# Mutating a minibinder against an OsmC family protein

The target is an OsmC family protein from Actinomycetes.

Target sequence: MAELRIERTGSHEFTAHNARGAAVRIGRVGAEGSFTPGELLQLAAAGCAAVTVEELVVRRSGEDAPFVATAGNDRRPGSHEYDALHVALDVDLSSLDAAARERVAAAMRTAVERECTVSRTIEKGTPVTLGIATGGPDAAPSEPEAVPAGE

Starting binder sequence: MSFFSRAFGGRPHPVLALSFEKGKKMNIYVFDFDGDNDDDNAARIASMPPSARRWFLRFLRRRLRQ

Folding the sequences together gives this model.
Amino acid sequence: MAELRIERTGSHEFTAHNARGAAVRIGRVGAEGSFTPGELLQLAAAGCAAVTVEELVVRRSGEDAPFVATAGNDRRPGSHEYDALHVALDVDLSSLDAAARERVAAAMRTAVERECTVSRTIEKGTPVTLGIATGGPDAAPSEPEAVPAGE
Amino acid sequence: MSFFSRAFGGRPHPVLALSFEKGKKMNIYVFDFDGDNDDDNAARIASMPPSARRWFLRFLRRRLRQ
Repeated sequence: MAELRIERTGSHEFTAHNARGAAVRIGRVGAEGSFTPGELLQLAAAGCAAVTVEELVVRRSGEDAPFVATAGNDRRPGSHEYDALHVALDVDLSSLDAAARERVAAAMRTAVERECTVSRTIEKGTPVTLGIATGGPDAAPSEPEAVPAGE
Repeated sequence: MSFFSRAFGGRPHPVLALSFEKGKKMNIYVFDFDGDNDDDNAARIASMPPSARRWFLRFLRRRLRQ
């Protein structure tokens, strides 16, 4: 299983690459040219839904049918968590009659409900673990502390 | 002419809206903004939880400006 990694590439900037030539820049709110981690979470939800239903749309409306996914969130001011994430999949199916549009929309709903990994992972609340490794092998001792532990 | 018809240029336009609220199952809402079902679409929007409804209405207003 290939791991994903990010490396710090500047002040408030981290860069990730995958093995397929994709790259993304990750930064804090206000950093130019990068996404925040929260924006990436929202884009993961929107992208998962969009990718999950893409073939259903293209097969019915052709390769050139407009297809947009929009993401958003609710968050109380100052909170470090989202109270909600929202996605709208916006698909031009005007080439189909109403019965066909209804069938495609129902198929899209079922596909997202059953097959969207990101949506199901978010809904489940899958735990995240954090490991912190400090220092290297045989590294010089850290600066001594003047205040003993236990004070 | 309805607000929903203007937001999508009067063309039939299915929209799936997803909402992931903390501690709740994912909700999926299906709309078809075809100009003939505005009452049904309005009722469906009114039935959404307040946070999802507020966000979705902002999304529709943004589409209107495009």

All structures and outcomes here come from computed predictions, not from measurements of binding.

## P14V/V30D

On the binder's first strand, P14 makes a backbone hydrogen bond with target V91 and touches L93 and R101. On its second, V30 rests against target R109. What happens when they become valine and aspartate?

Result: The mutant is a far better predicted binder, and both mutations carry forward. V14 keeps the old contacts and adds target A105, D30 forms a salt bridge with R109, and binder P12 gains backbone hydrogen bonds to target L93 and S94. Better strand pairing and charge matching may both contribute.

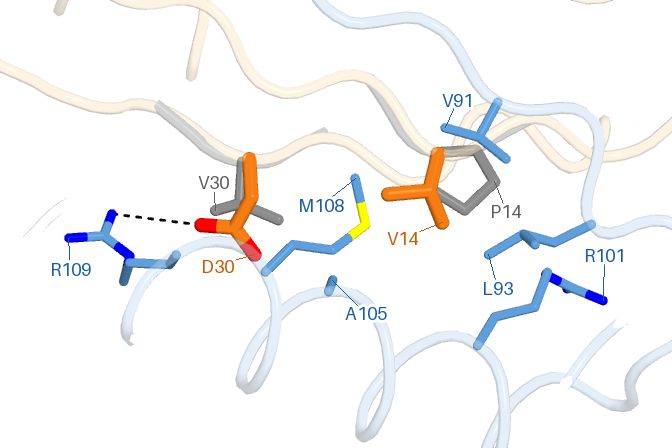
P14V/V30D near target V91, A105 and R109, with old side chains gray, new ones orange and target residues blue. These views use one predicted model apiece and draw its polar contacts as dashes; the discussion ignores those that don't recur across predictions.

## V14T

Binder V14 touches target L93, R101 and A105. How does threonine, similar in shape but polar, compare?

Result: It is expected to reduce affinity, so valine stays. T14 loses the R101 contact, although binder H13 gains a hydrogen bond to target D90. A hydroxyl probably suits this largely nonpolar spot less well than a methyl.

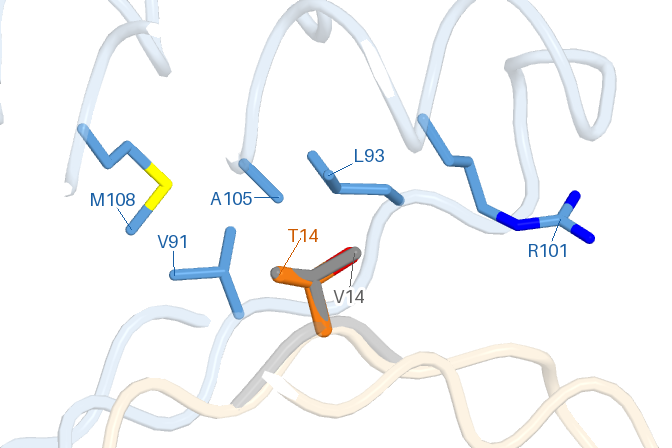
V14T beside target L93, R101 and A105.

## V14F/L16A

Binder V14 sits against target L93, R101 and A105, while L16 touches target L89 and M108. What follows from enlarging the first and shrinking the second?

Result: The pair is predicted to be severely damaging and is dropped. F14 trades R101 for M108, and A16 keeps only its backbone bond. Binder P12 loses its backbone bonds, and L18 loses target V112. Crowding at 14, a cavity at 16, or both could be responsible.

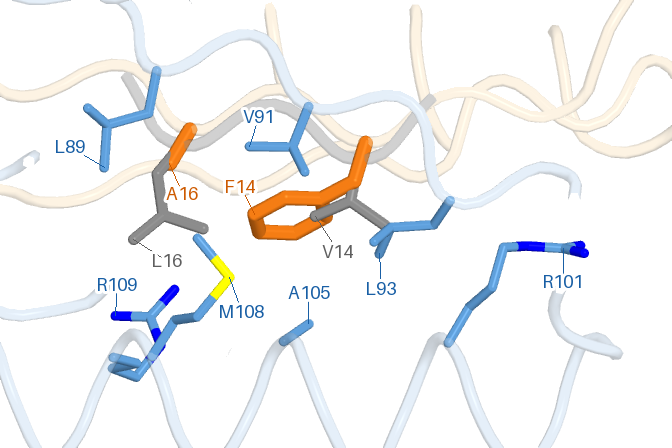
V14F/L16A among target L89, L93, A105 and M108.

## F20W/D30P

Binder F20, on the first strand, pairs with the backbone of target L85 and nestles against L85, S119 and I122. D30 makes the salt bridge to target R109. How do tryptophan and proline fare here?

Result: This is a far poorer predicted binder and is discarded. It cannot be placed reliably on the target, so its contacts are unknown. Tryptophan may be too large, while proline removes a charge and may distort the second strand.

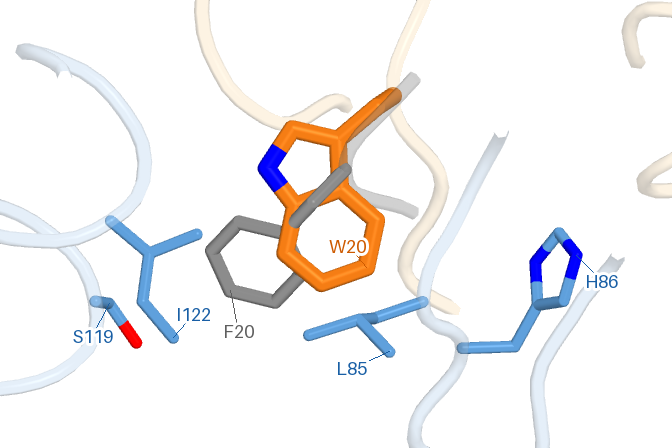
F20W laid onto the earlier design's pose, near target L85, S119 and I122.

## S19F/F20P

Binder S19 hydrogen-bonds to target H86, and F20 lies against target L85, S119 and I122. What if they become phenylalanine and proline?

Result: Affinity is expected to fall sharply, and neither mutation is kept. F19 leans on H86 and P20 retains the old partners, but binder K22 loses its backbone bond to target D83 and other contacts shift. Proline, being small and lacking a backbone NH, may fit this strand poorly, though the pair cannot establish that.

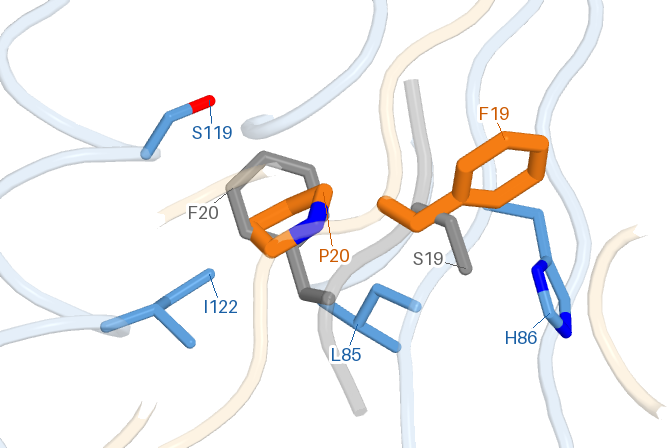
S19F/F20P beside target L85, H86, S119 and I122.

## L64A

L64, in the binder's third helix, has no lasting contact with the target. Does trimming it to alanine matter?

Result: The mutation is predicted to be advantageous and joins the best design so far. A64 makes no lasting contact either, so the contacts do not explain the gain.

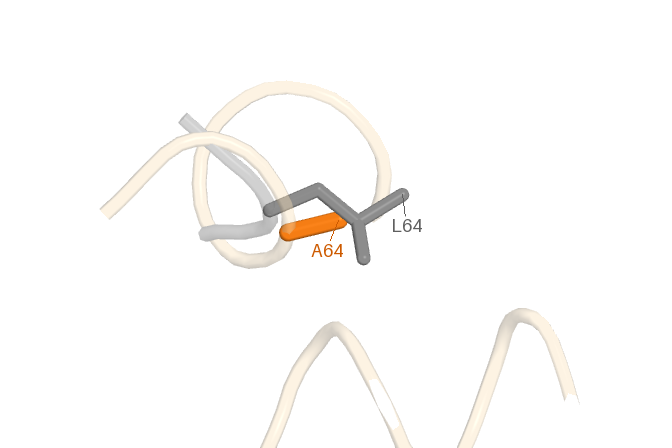
L64A, with no target residue close enough to draw.

## S19F

Binder S19 hydrogen-bonds to target H86. What does phenylalanine do here on its own?

Result: It is predicted to be tolerated, with no clear change, and serine stays. F19 lies against target A84 and H86, perhaps offsetting the lost hydrogen bond. This points to F20P as the likely problem in S19F/F20P.

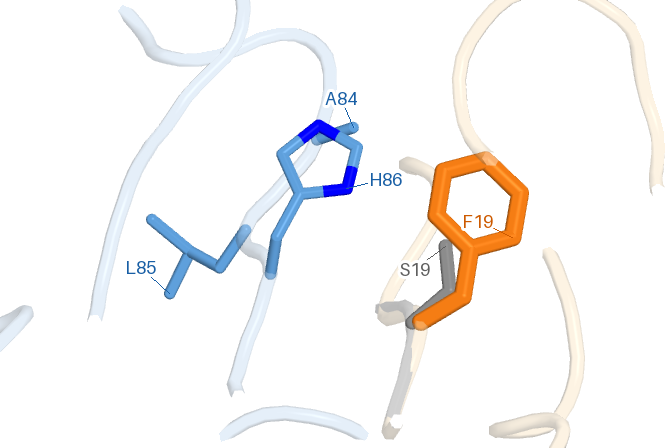
S19F beside target A84, L85 and H86.

## R11K/L16F

R11, in a binder loop, forms a salt bridge with target D92, and L16 touches target L89, M108 and R109. How do lysine and phenylalanine compare?

Result: They make a poorer predicted binder and are set aside. K11 keeps the bridge and adds target S94. F16 shifts its side-chain contact from L89 to target A105, which binder V14 no longer touches. The ring may crowd its neighbours, although its effect is not isolated.

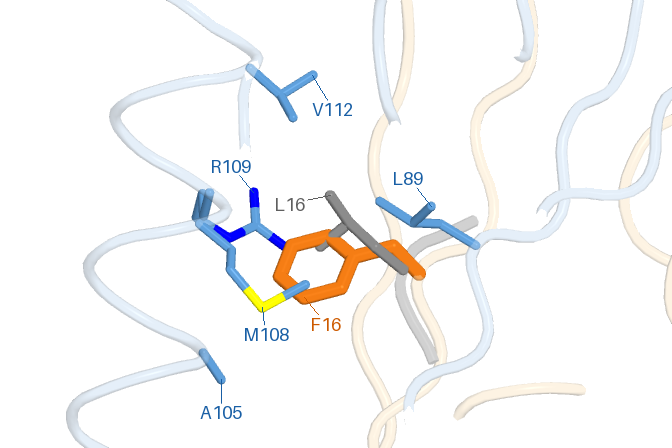
L16F among target L89, A105, M108 and R109.

## V15Y

V15, on the binder's first strand, rests against target D90. What is the effect of tyrosine?

Result: A large reduction in affinity is expected, so valine remains. Y15 adds a hydrogen bond to D90, but binder P12 loses its backbone bonds to target L93 and S94, and H13 loses target V91. Accommodating the ring seems to loosen the end of the strand.

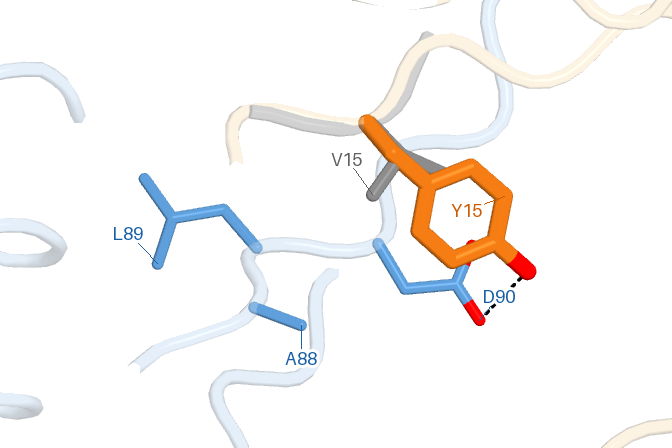
V15Y near target A88, L89 and D90.

## D32Y

D32, on the binder's second strand, lies against target R101 and forms a salt bridge with it. What happens with tyrosine instead?

Result: The change is predicted to be damaging and is not adopted. Y32 only grazes R101, and binder P12 loses its backbone bond to target S94. The missing charge pair is the likeliest cause.

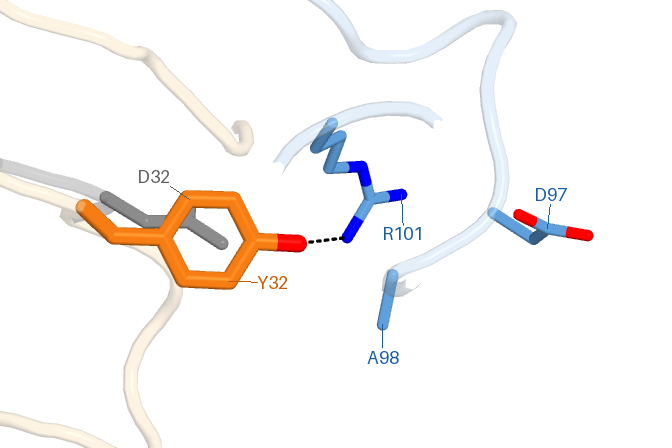
D32Y near target D97, A98 and R101.

## I28T

I28, on the binder's second strand, touches target R109, V112 and E113. How does the smaller, polar threonine fare?

Result: Predicted binding is about the same, and isoleucine stays. T28 gives up V112 but hydrogen-bonds to E113, plausibly an even trade on this partly charged stretch of helix.

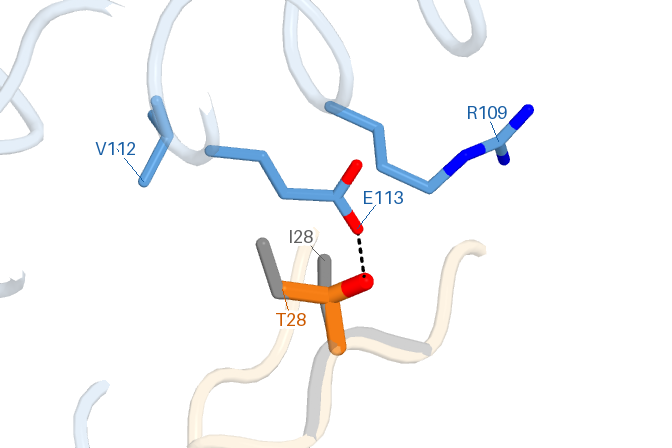
I28T against target R109, V112 and E113.

## H13K

H13, at the start of the binder's first strand, contacts target V91 and D92. What does a lysine do beside that aspartate?

Result: The mutant is a much poorer predicted binder and is dropped. K13 touches D92 without a salt bridge and loses V91. Binder P12 loses its backbone bonds, and S51 its hydrogen bond to target D74. The histidine ring may help seat this end of the strand.

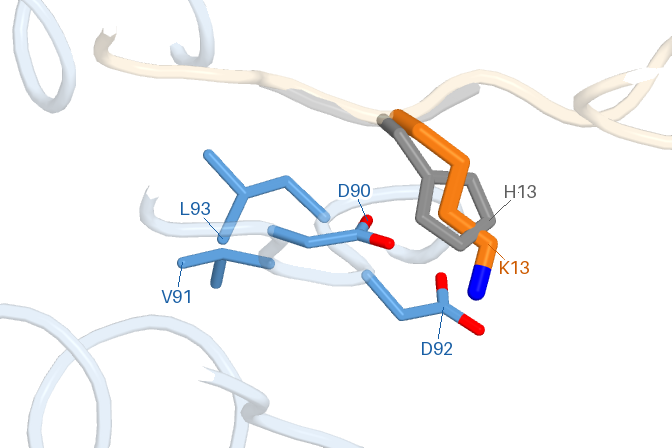
H13K beside target V91, D92 and L93.

## W55H

W55, in the binder's third helix, lies across target strand residues T70, A71, G72, H86, V87 and A88. How does histidine compare?

Result: It is expected to reduce affinity greatly, so tryptophan is retained. H55 hydrogen-bonds to target D74 and the N73 backbone, but of the old partners keeps only H86. These polar bonds apparently cannot replace a broad ring covering the sheet.

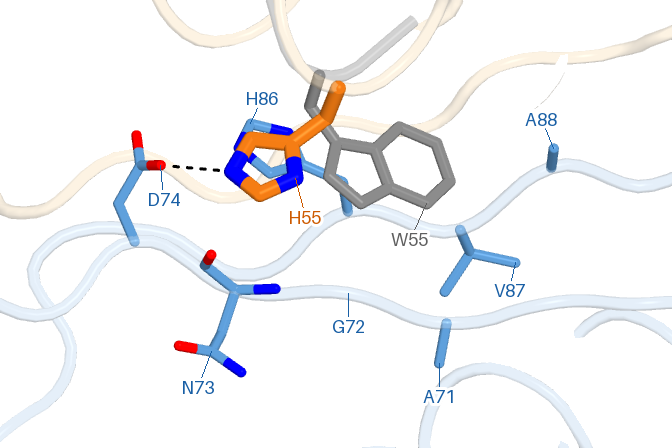
W55H near target N73, D74, H86 and A88.

## V14R/L16F

Binder V14 contacts target L93, R101 and A105, and L16 contacts target L89, M108 and R109. What follows when they become arginine and phenylalanine?

Result: The combination is predicted to be damaging and is left behind. R14 gains a salt bridge with target E102 but loses R101, and the F16 side chain again swaps L89 for A105. Both mutants containing L16F fare worse, which suggests a poor fit for the ring without isolating it.

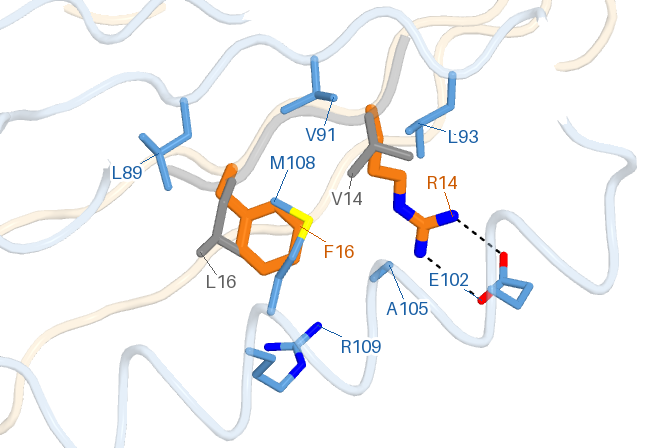
V14R/L16F among target L89, E102, A105 and M108.

## N27K/D36K

Neither N27, on the binder's second strand, nor D36, in a binder loop, touches the target consistently. What do lysines do here?

Result: Together they are expected to enhance affinity, and both enter the best design so far. Neither makes a stable contact that would explain this. Added positive charge might favor approach to the acidic target, but each mutation's share is unknown.

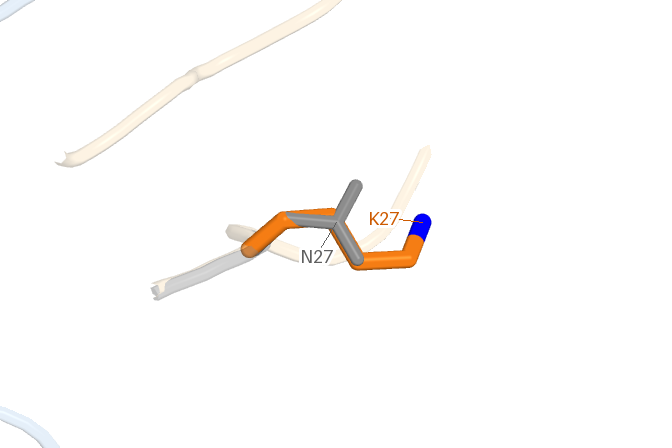
N27K, with no target residue near enough to show.

## L16D/A52Y

Binder L16 sits against target L89, M108 and R109, while A52, in the binder's third helix, just brushes target H86. How do aspartate and tyrosine fare?

Result: A far poorer predicted binder emerges, and neither mutation is kept. D16 loses R109, Y52 settles against H86, and binder K22 loses its links to target E81 and D83. A charge among nonpolar side chains is probably costly, though tyrosine may also contribute.

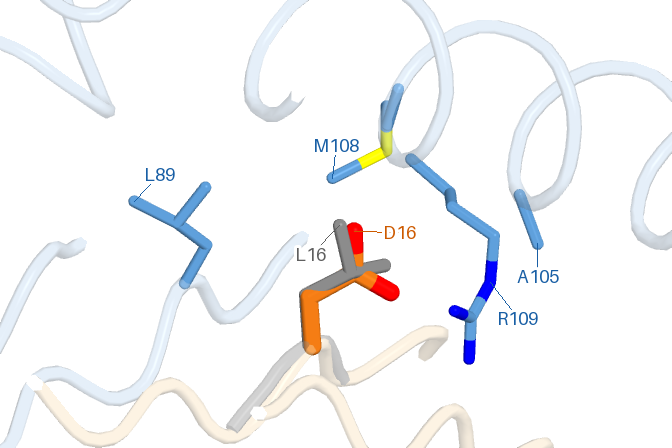
L16D among target L89, M108 and R109.

## F20M/K25S

Binder F20 touches target L85, S119 and I122, and K25, in a binder loop, hardly reaches target E123. What happens with methionine and serine?

Result: The pair is predicted to be tolerated, with no clear gain, and is not carried forward. M20 keeps the same partners, and S25 hydrogen-bonds to E123. Flexible, nonpolar methionine may stand in for the ring, unless the new bond masks a loss.

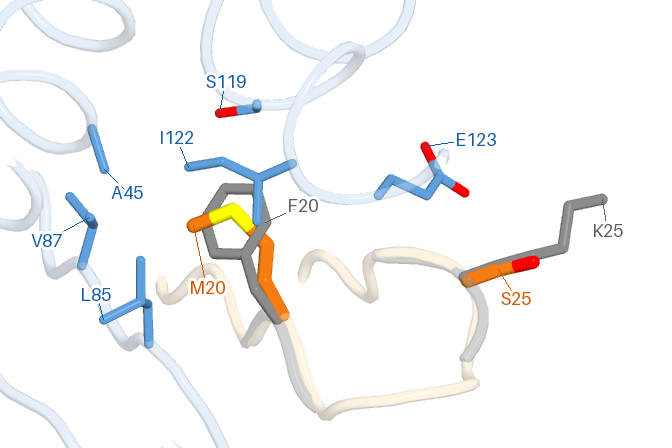
F20M/K25S near target L85, S119, I122 and E123.

## P14V/N27K/V30D/D36K/L64A

The best design overall carries these five mutations and is a far better predicted binder than the starting design, with a confidently modelled interface.

Final binder sequence: MSFFSRAFGGRPHVVLALSFEKGKKMKIYDFDFDGKNDDDNAARIASMPPSARRWFLRFLRRRARQ

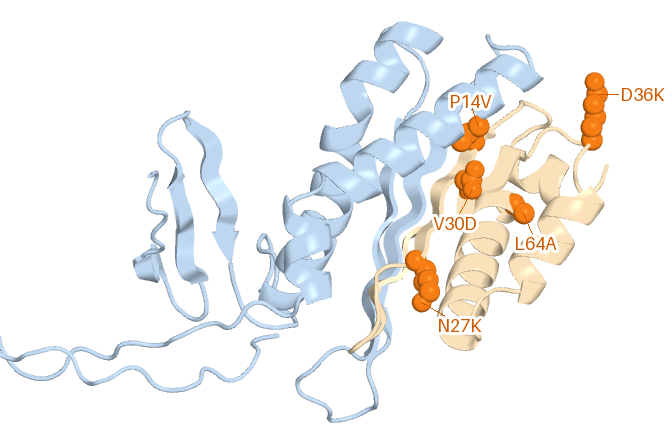
The final complex, with the target pale blue, the binder pale orange and the side chains that differ from the start as orange spheres.

## What this target wants from a binder

The predictions favor a binder strand whose positions 14, 16, 18 and 20 pair with the backbone of target V91, L89, V87 and L85. These positions suit nonpolar side chains: valine at 14, leucine at 16 and the unvaried 18, and phenylalanine or perhaps methionine at 20. Binder H13 and V15 appear to help P12 extend the pairing to target L93 and S94.

Beyond that strand, the predictions favor tryptophan at binder position 55 to cover the target's sheet, and aspartates at 30 and 32 facing target R109 and R101. Binder positions 19 and 28 accept either a polar or a nonpolar residue. A64 and the K27/K36 pair help without lasting target contact.

The predictions disfavor threonine at 14, tyrosine at 15, lysine at 13, a smaller ring at 55 and loss of the acid at 32. Paired mutations also suggest avoiding new prolines in the strands and changes of size or charge at 16. A new hydrogen bond or salt bridge is seldom predicted to pay when it costs existing packing or backbone pairing.